User: A methionine on one of the target's helices lies against several parts of this minibinder at once. What are the two proteins?

The target is a bacterial hydrogenase maturation protease: MTMRTLIAGFGNVLLSDDGFGVEVVKRLAGSALPAHVETMDVGIGGMDLVLRLMEGFEAIIVVDAVSRGESPGTLYCFAPDAADIHLGAGERIYPHFAEPTRSMKLASVLGYLPDNVTVVGCEPASCELGMSLTHAVDTAADRAVETICKMVGYAG

The starting binder, 65 residues long, is: PDLEKMTKDELIAYFKMLAENYKTVPKGFDPFLEKMTKEQLVALAGFAAIVADEEWRRANGLPLN

Predicted complex (target, then binder):
Amino acid sequence: MTMRTLIAGFGNVLLSDDGFGVEVVKRLAGSALPAHVETMDVGIGGMDLVLRLMEGFEAIIVVDAVSRGESPGTLYCFAPDAADIHLGAGERIYPHFAEPTRSMKLASVLGYLPDNVTVVGCEPASCELGMSLTHAVDTAADRAVETICKMVGYAG
Amino acid sequence: PDLEKMTKDELIAYFKMLAENYKTVPKGFDPFLEKMTKEQLVALAGFAAIVADEEWRRANGLPLN
């Protein structure tokens, strides 16, 4: 059974490595992906993601810069903690919640967050003003493309 | 506005006003809204208001909240 999958790239392309997620999905759009796999340049527009998810997806791969204190260019691949994708009792979505957390919480409340959620993250070197990825993160973006292609399969 | 004091019809109208500029509104969206609980509509409209305010601030060179 093929799972309708959305690969959603987050981040601000004007802030150097914060554009990692958007750049990875841009590179994936040039790849031969299976027909059940779609890419989306979310950028900083999380409401557009939530509205897109209402069309019904079975899996989402969130691609974003993730800082965990490792060396720049380190890749992460993980299922997010429940606290990062669901609202607790009485909890509201606040303006200071960072994307993609904020959008995933809304999608979950609405009943449209897929059960299969994966984050592909990369440790940034710099999120200073700038239009391109640093070398370490640029190299990691190619590796992230390869990883994601293995996760979803190649066009066959 | 205090979204929790609004009726479902008011929340739907408020969300539609905020959503005017979204590119990806699905066709036949009204049935989704009509099936939502009030709590879901409060979350949706509240999120839409946050996003609309952030877009307005960016367009005007103002800091985000």

Model: That methionine is the target's M47, touched by binder F15, Y22, L44 and F47. Around it lie the target's nonpolar L51, M54, L106, V109 and L110, and the charged R102. All structures here are computed, and every verdict on binding comes from scoring those models, with nothing measured.

User: What does I12R/F32Y/F47M do to the binder?

Model: It is predicted to be neutral, so the starting design remains the parent, the best so far. Binder Y32 keeps the contacts with target M54 and Y112, and position 12 has no steady contact either way. On helix 3, the new methionine covers most of the phenylalanine's site, including target R102 and L106, while binder I50 takes over target I93.

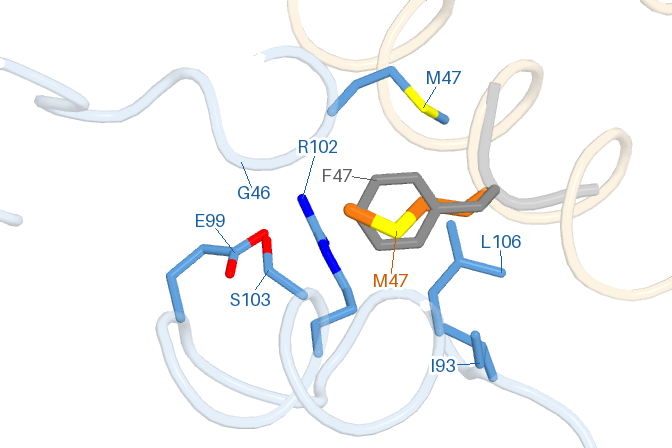
Binder F47M near target M47, R102 and L106, with the old side chain gray, the new one orange and target residues blue. These views use one predicted model apiece and draw its polar contacts as dashes; the text follows the consensus of the predictions, so the two can differ.

User: And Y22W/M36K/E54I?

Model: This design is expected to be a much weaker binder, and its placement is uncertain. In the parent, Y22 touches target M47 and L51, M36 touches target L110, and E54 pairs with target R102. Added bulk, a charge beside a leucine or the lost salt bridge could each contribute.

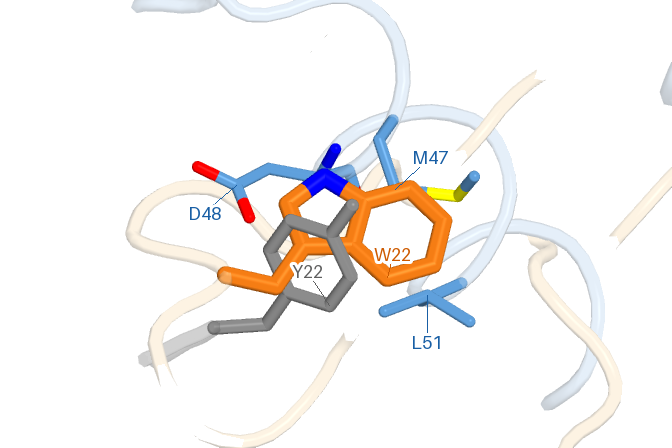
Binder Y22W, overlaid on the parent's pose, near target M47, D48 and L51.

User: What about F15Y/F32Y/W56F?

Model: The combination is predicted to be strongly beneficial and becomes the parent. Binder Y15 still meets target M47, Y32 keeps target M54 but leaves Y112, and position 56 stays without a steady contact. The binder shifts, bringing its V25 and P26 against target M47 in place of Y22, and its F29 against target V50. That loop may now fit better, but no single substitution can take the credit.

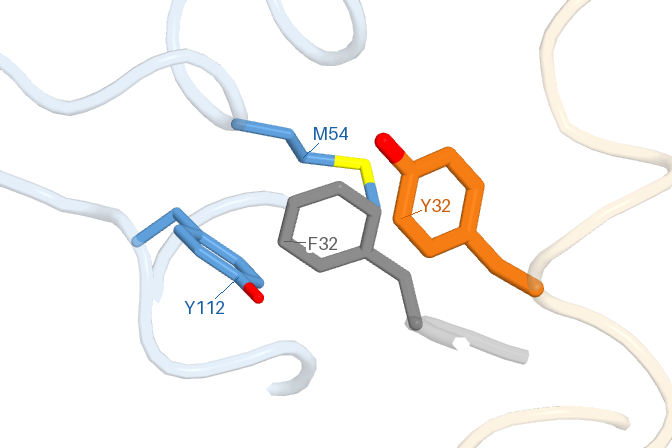
Binder F32Y beside target M54 and Y112.

User: How does G28M/F47A compare?

Model: It is predicted to be harmful. Binder M28 settles against target L51, which glycine only grazed. Alanine, however, just brushes target M47 and L106, where phenylalanine also reached G46, R102 and S103. Emptying that space probably costs more than the loop gains.

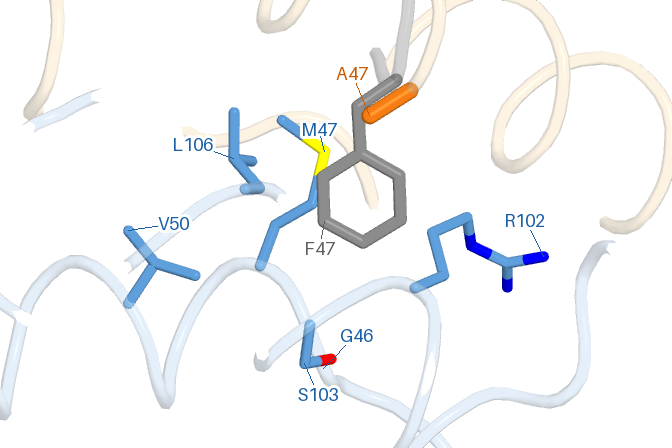
Binder F47A among target M47, R102, S103 and L106.

User: What happens with F29S/Q40H?

Model: A far weaker binder is expected, and the pose shifts. Binder F29 lay across target M47, V50, L51 and M54, a greasy patch that small, polar serine leaves uncovered. Histidine at 40 keeps target L110 but loses glutamine's hydrogen bond to the backbone of target V109. Both losses plausibly matter.

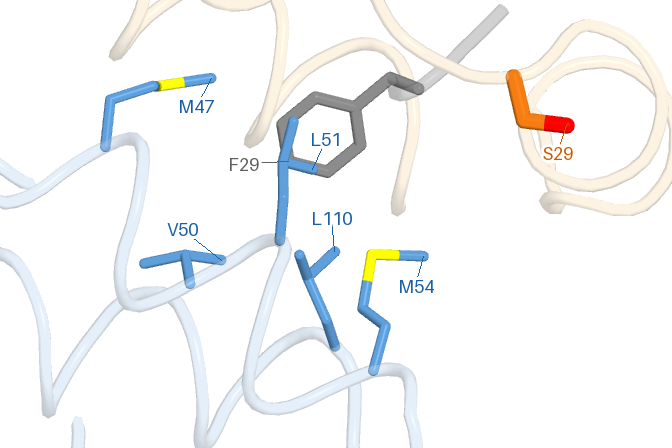
Binder F29S facing target M47, V50, L51 and M54.

User: And P26I/E39D/F47Y?

Model: These are predicted to be harmless, and the parent stays. Binder Y47 keeps the ring's contacts, reaches target I93 and hydrogen-bonds to target E99. Binder I26 adds target D48 to proline's contacts, and D39 grazes target V109. The extra contacts bring no net predicted gain.

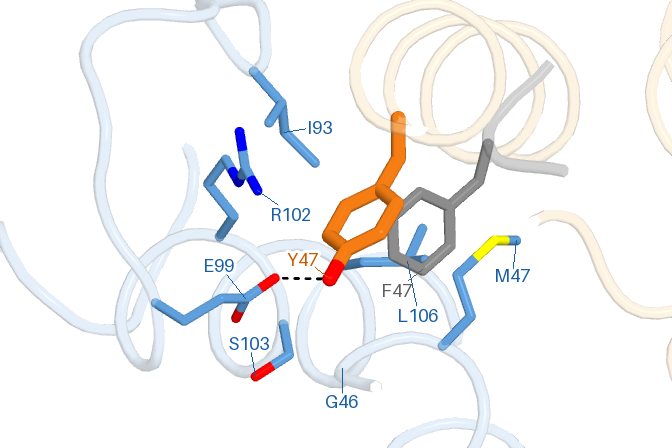
Binder F47Y near target I93, E99, R102 and L106.

User: What does Q40R/L44I do?

Model: The prediction is neutral, with no change of parent. Like glutamine, arginine at 40 hydrogen-bonds to the backbone of target V109 and rests on L110, suggesting that either long donor serves. Binder I44 trades target L106 for M47, staying on nonpolar surface.

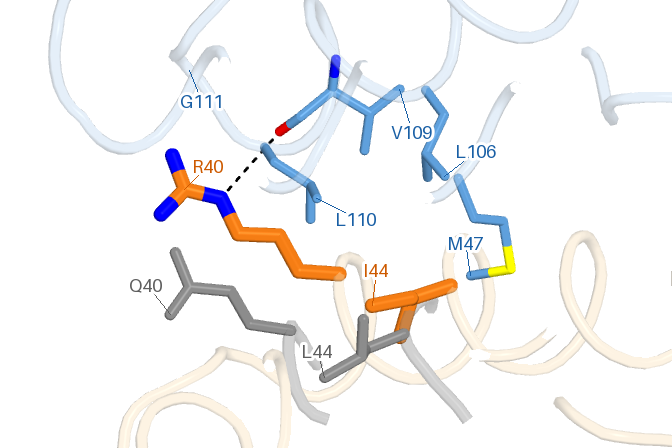
Binder Q40R and L44I near target M47, L106, V109 and L110.

User: How about P26E/V51I?

Model: This pair is expected to leave binding about the same, and is not carried forward. Binder E26 retains target M47 and L51, though it brings a negative charge close to target D48. Binder I51 touches target M47 as valine did. Preserved packing may explain the tolerance.

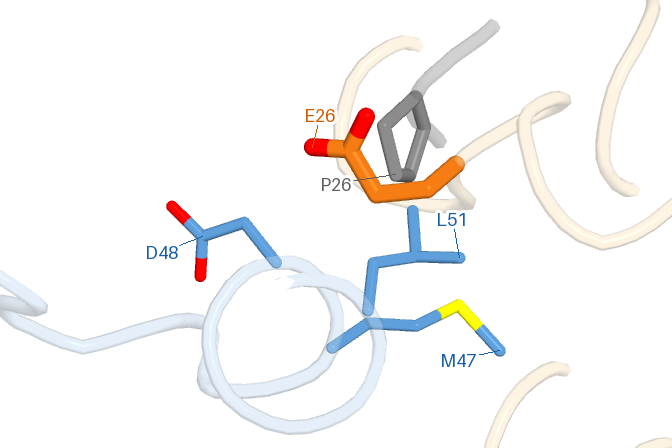
Binder P26E beside target M47, D48 and L51.

User: And M36Y/F47M?

Model: This design is expected to be a stronger binder, and it is the new parent. Binder Y36 keeps target L110 and adds a hydrogen bond to target Y112. The binder's M47 fits against target M47, I93, R102 and L106, while binder E4 gains a salt bridge with target R92. Since F47M was part of a neutral design earlier, the tyrosine is a plausible contributor, though it is not tested alone.

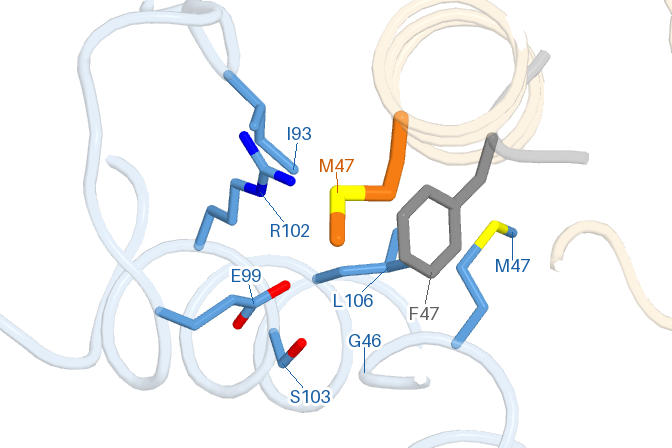
Binder F47M among target M47, I93, R102 and L106.

User: What comes of T24I/Y36M/E54L?

Model: The set is predicted to be deleterious. Binder I24 gains target I44, but methionine at 36 cannot hydrogen-bond to target Y112, and leucine at 54 cannot pair with target R102. Binder E4 also lets go of target R92. The new nonpolar contacts apparently do not repay these polar losses.

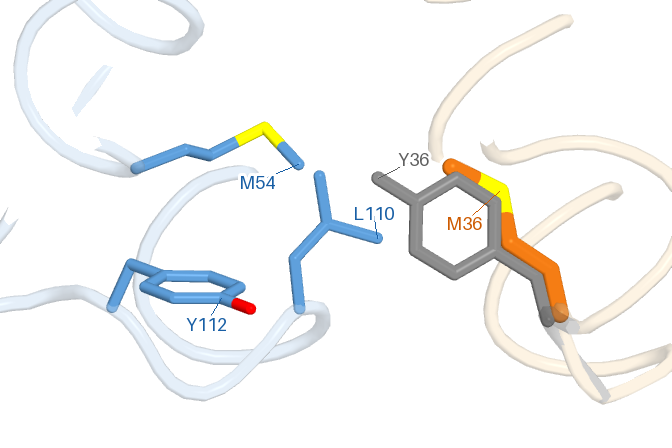
Binder Y36M near target M54, L110 and Y112.

User: What about G28W/A48L/R58L?

Model: Together they are predicted to be very harmful. Binder W28 spreads over target M47, V50, L51 and M54, but the pose shifts. Binder L48 only brushes target M47, where alanine sat snugly, and L58 loses target I44. Binder Y15 and E4 lose their partners too, so the added bulk may be displacing the binder.

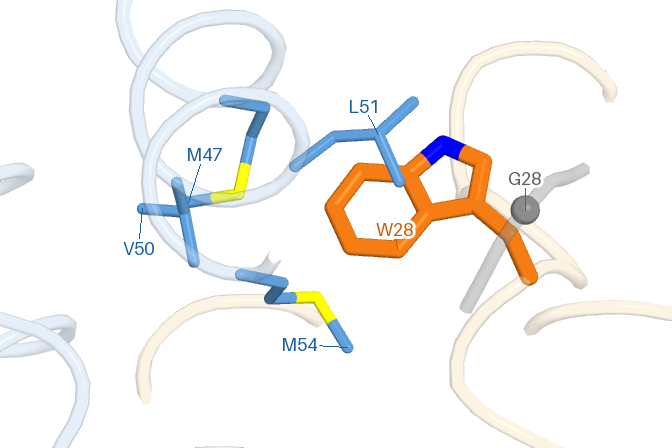
Binder G28W against target M47, V50, L51 and M54.

User: And P26Q/Y32K?

Model: This is expected to be a much weaker binder, with no reliable pose. In the parent, P26 rests on target M47 and L51, and Y32 on target M54. Position 26 has accepted isoleucine and glutamate, so suspicion falls more on replacing the aromatic ring with a charged lysine.

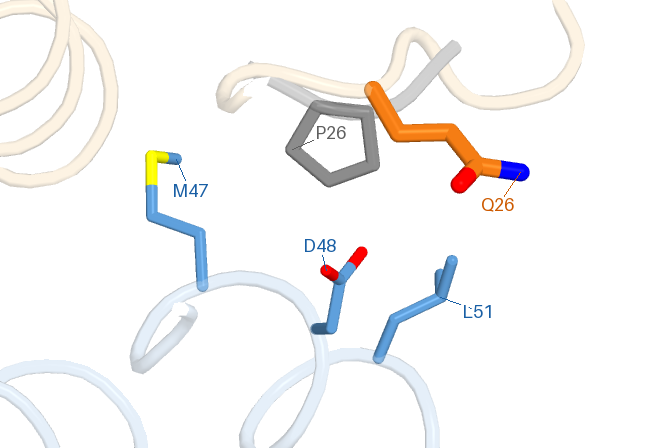
Binder P26Q, overlaid on the parent's pose, near target M47, D48 and L51.

User: How does T24V/Q40E fare?

Model: It is predicted to be severely deleterious, and the models give no dependable placement. The parent's T24 only grazes target M47, whereas its Q40 hydrogen-bonds to the backbone of target V109. Glutamate cannot donate that bond and would put a charge beside target L110, making it the likelier cause.

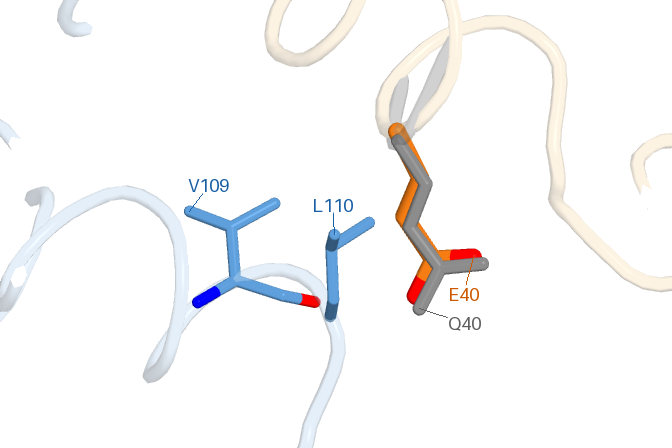
Binder Q40E, overlaid on the parent's pose, beside target V109 and L110.

User: What about L3M/Y32F?

Model: These are predicted to be neutral, so the parent stands. Binder position 3 loses only a glancing contact with target R92. Binder F32 lies on target M54 just as tyrosine did, suggesting that the ring matters more than the hydroxyl.

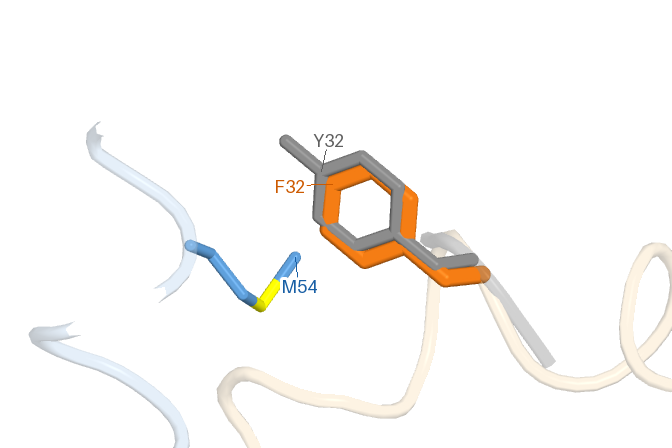
Binder Y32F beside target M54.

User: And E4A/R58K?

Model: A weaker binder is expected. Alanine at 4 removes the salt bridge with target R92, and lysine at 58 only skims target I44, which arginine lay against. Binder M47 and I50 also lose target I93, so the salt bridge may help hold that target loop close.

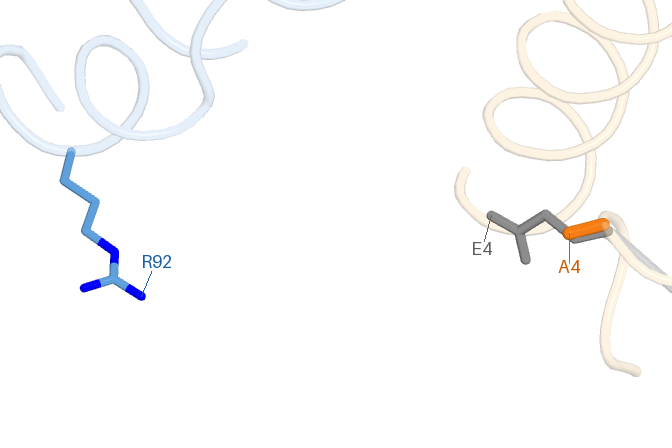
Binder E4A near target R92.

User: What does T24A/A43K/A48H do?

Model: It is predicted to be highly harmful, leaving the pose unresolved. Position 24 had little contact, but the parent's A43 and A48 on helix 3 sit directly against target V109 and M47, respectively. Larger, polar side chains probably crowd those spots.

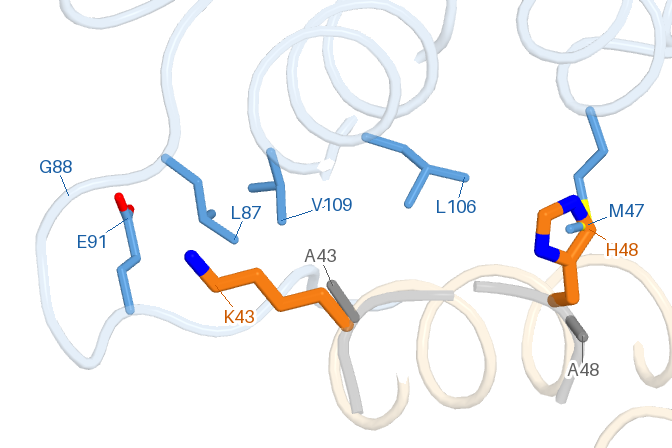
Binder A43K and A48H, overlaid on the parent's pose, near target M47, L106 and V109.

User: And G28L/A43S/A48M?

Model: This design is expected to be a far weaker binder. Binder L28 touches target L51, while S43 and M48 keep target V109 and M47. Yet binder Y15 and V51 both lose target M47. The longer side chain at 48 may push them away, though the contacts do not settle the cause.

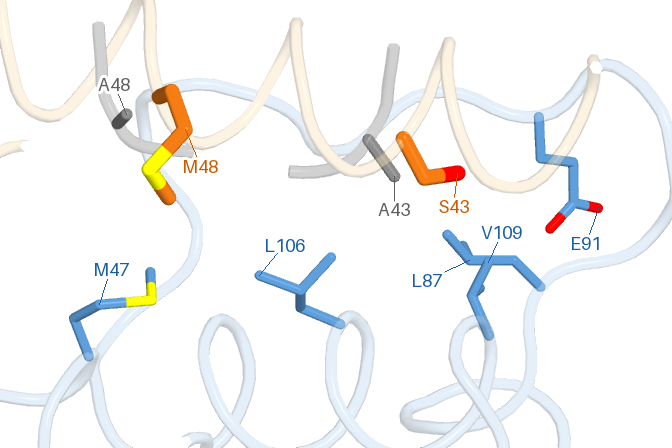
Binder A43S and A48M near target M47, L106 and V109.

User: Which design is best overall?

Model: The one combining F15Y/F32Y/W56F with M36Y/F47M. It has a confidently modelled interface and is expected to be a much stronger binder than the starting design.

Its sequence is: PDLEKMTKDELIAYYKMLAENYKTVPKGFDPYLEKYTKEQLVALAGMAAIVADEEFRRANGLPLN

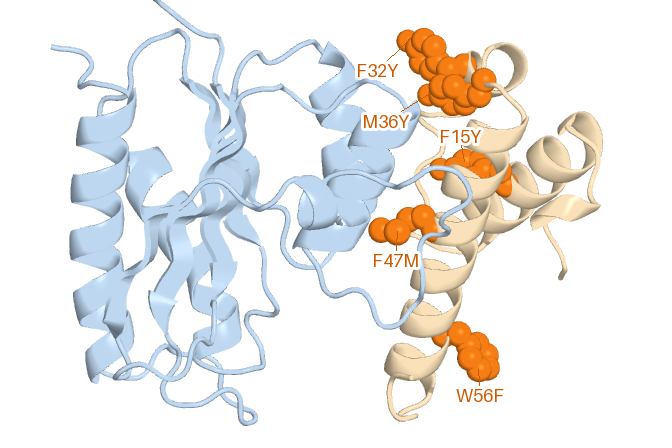
The final complex, with the target pale blue, the binder pale orange and side chains that differ from the start as orange spheres.

User: So what does this target want from a binder?

Model: The predictions favor nonpolar cover for target M47 and its neighbors, supplied by binder Y15, P26, F29, L44 and V51. Binder position 47 suits a large side chain, whether methionine, phenylalanine or tyrosine, and position 32 an aromatic ring against target M54. Binder I50 covers the target loop from I93 to P95.

Around that core they favor polar anchors: glutamine or arginine at binder 40 for the backbone of target V109, binder Y36 for target Y112, and binder E4 and E54 for target R92 and R102.

They disfavor shrinking binder 29 or 47, losing those anchors, and enlarging binder G28, A43 or A48. These substitutions all come in combinations, so each position's role remains an inference.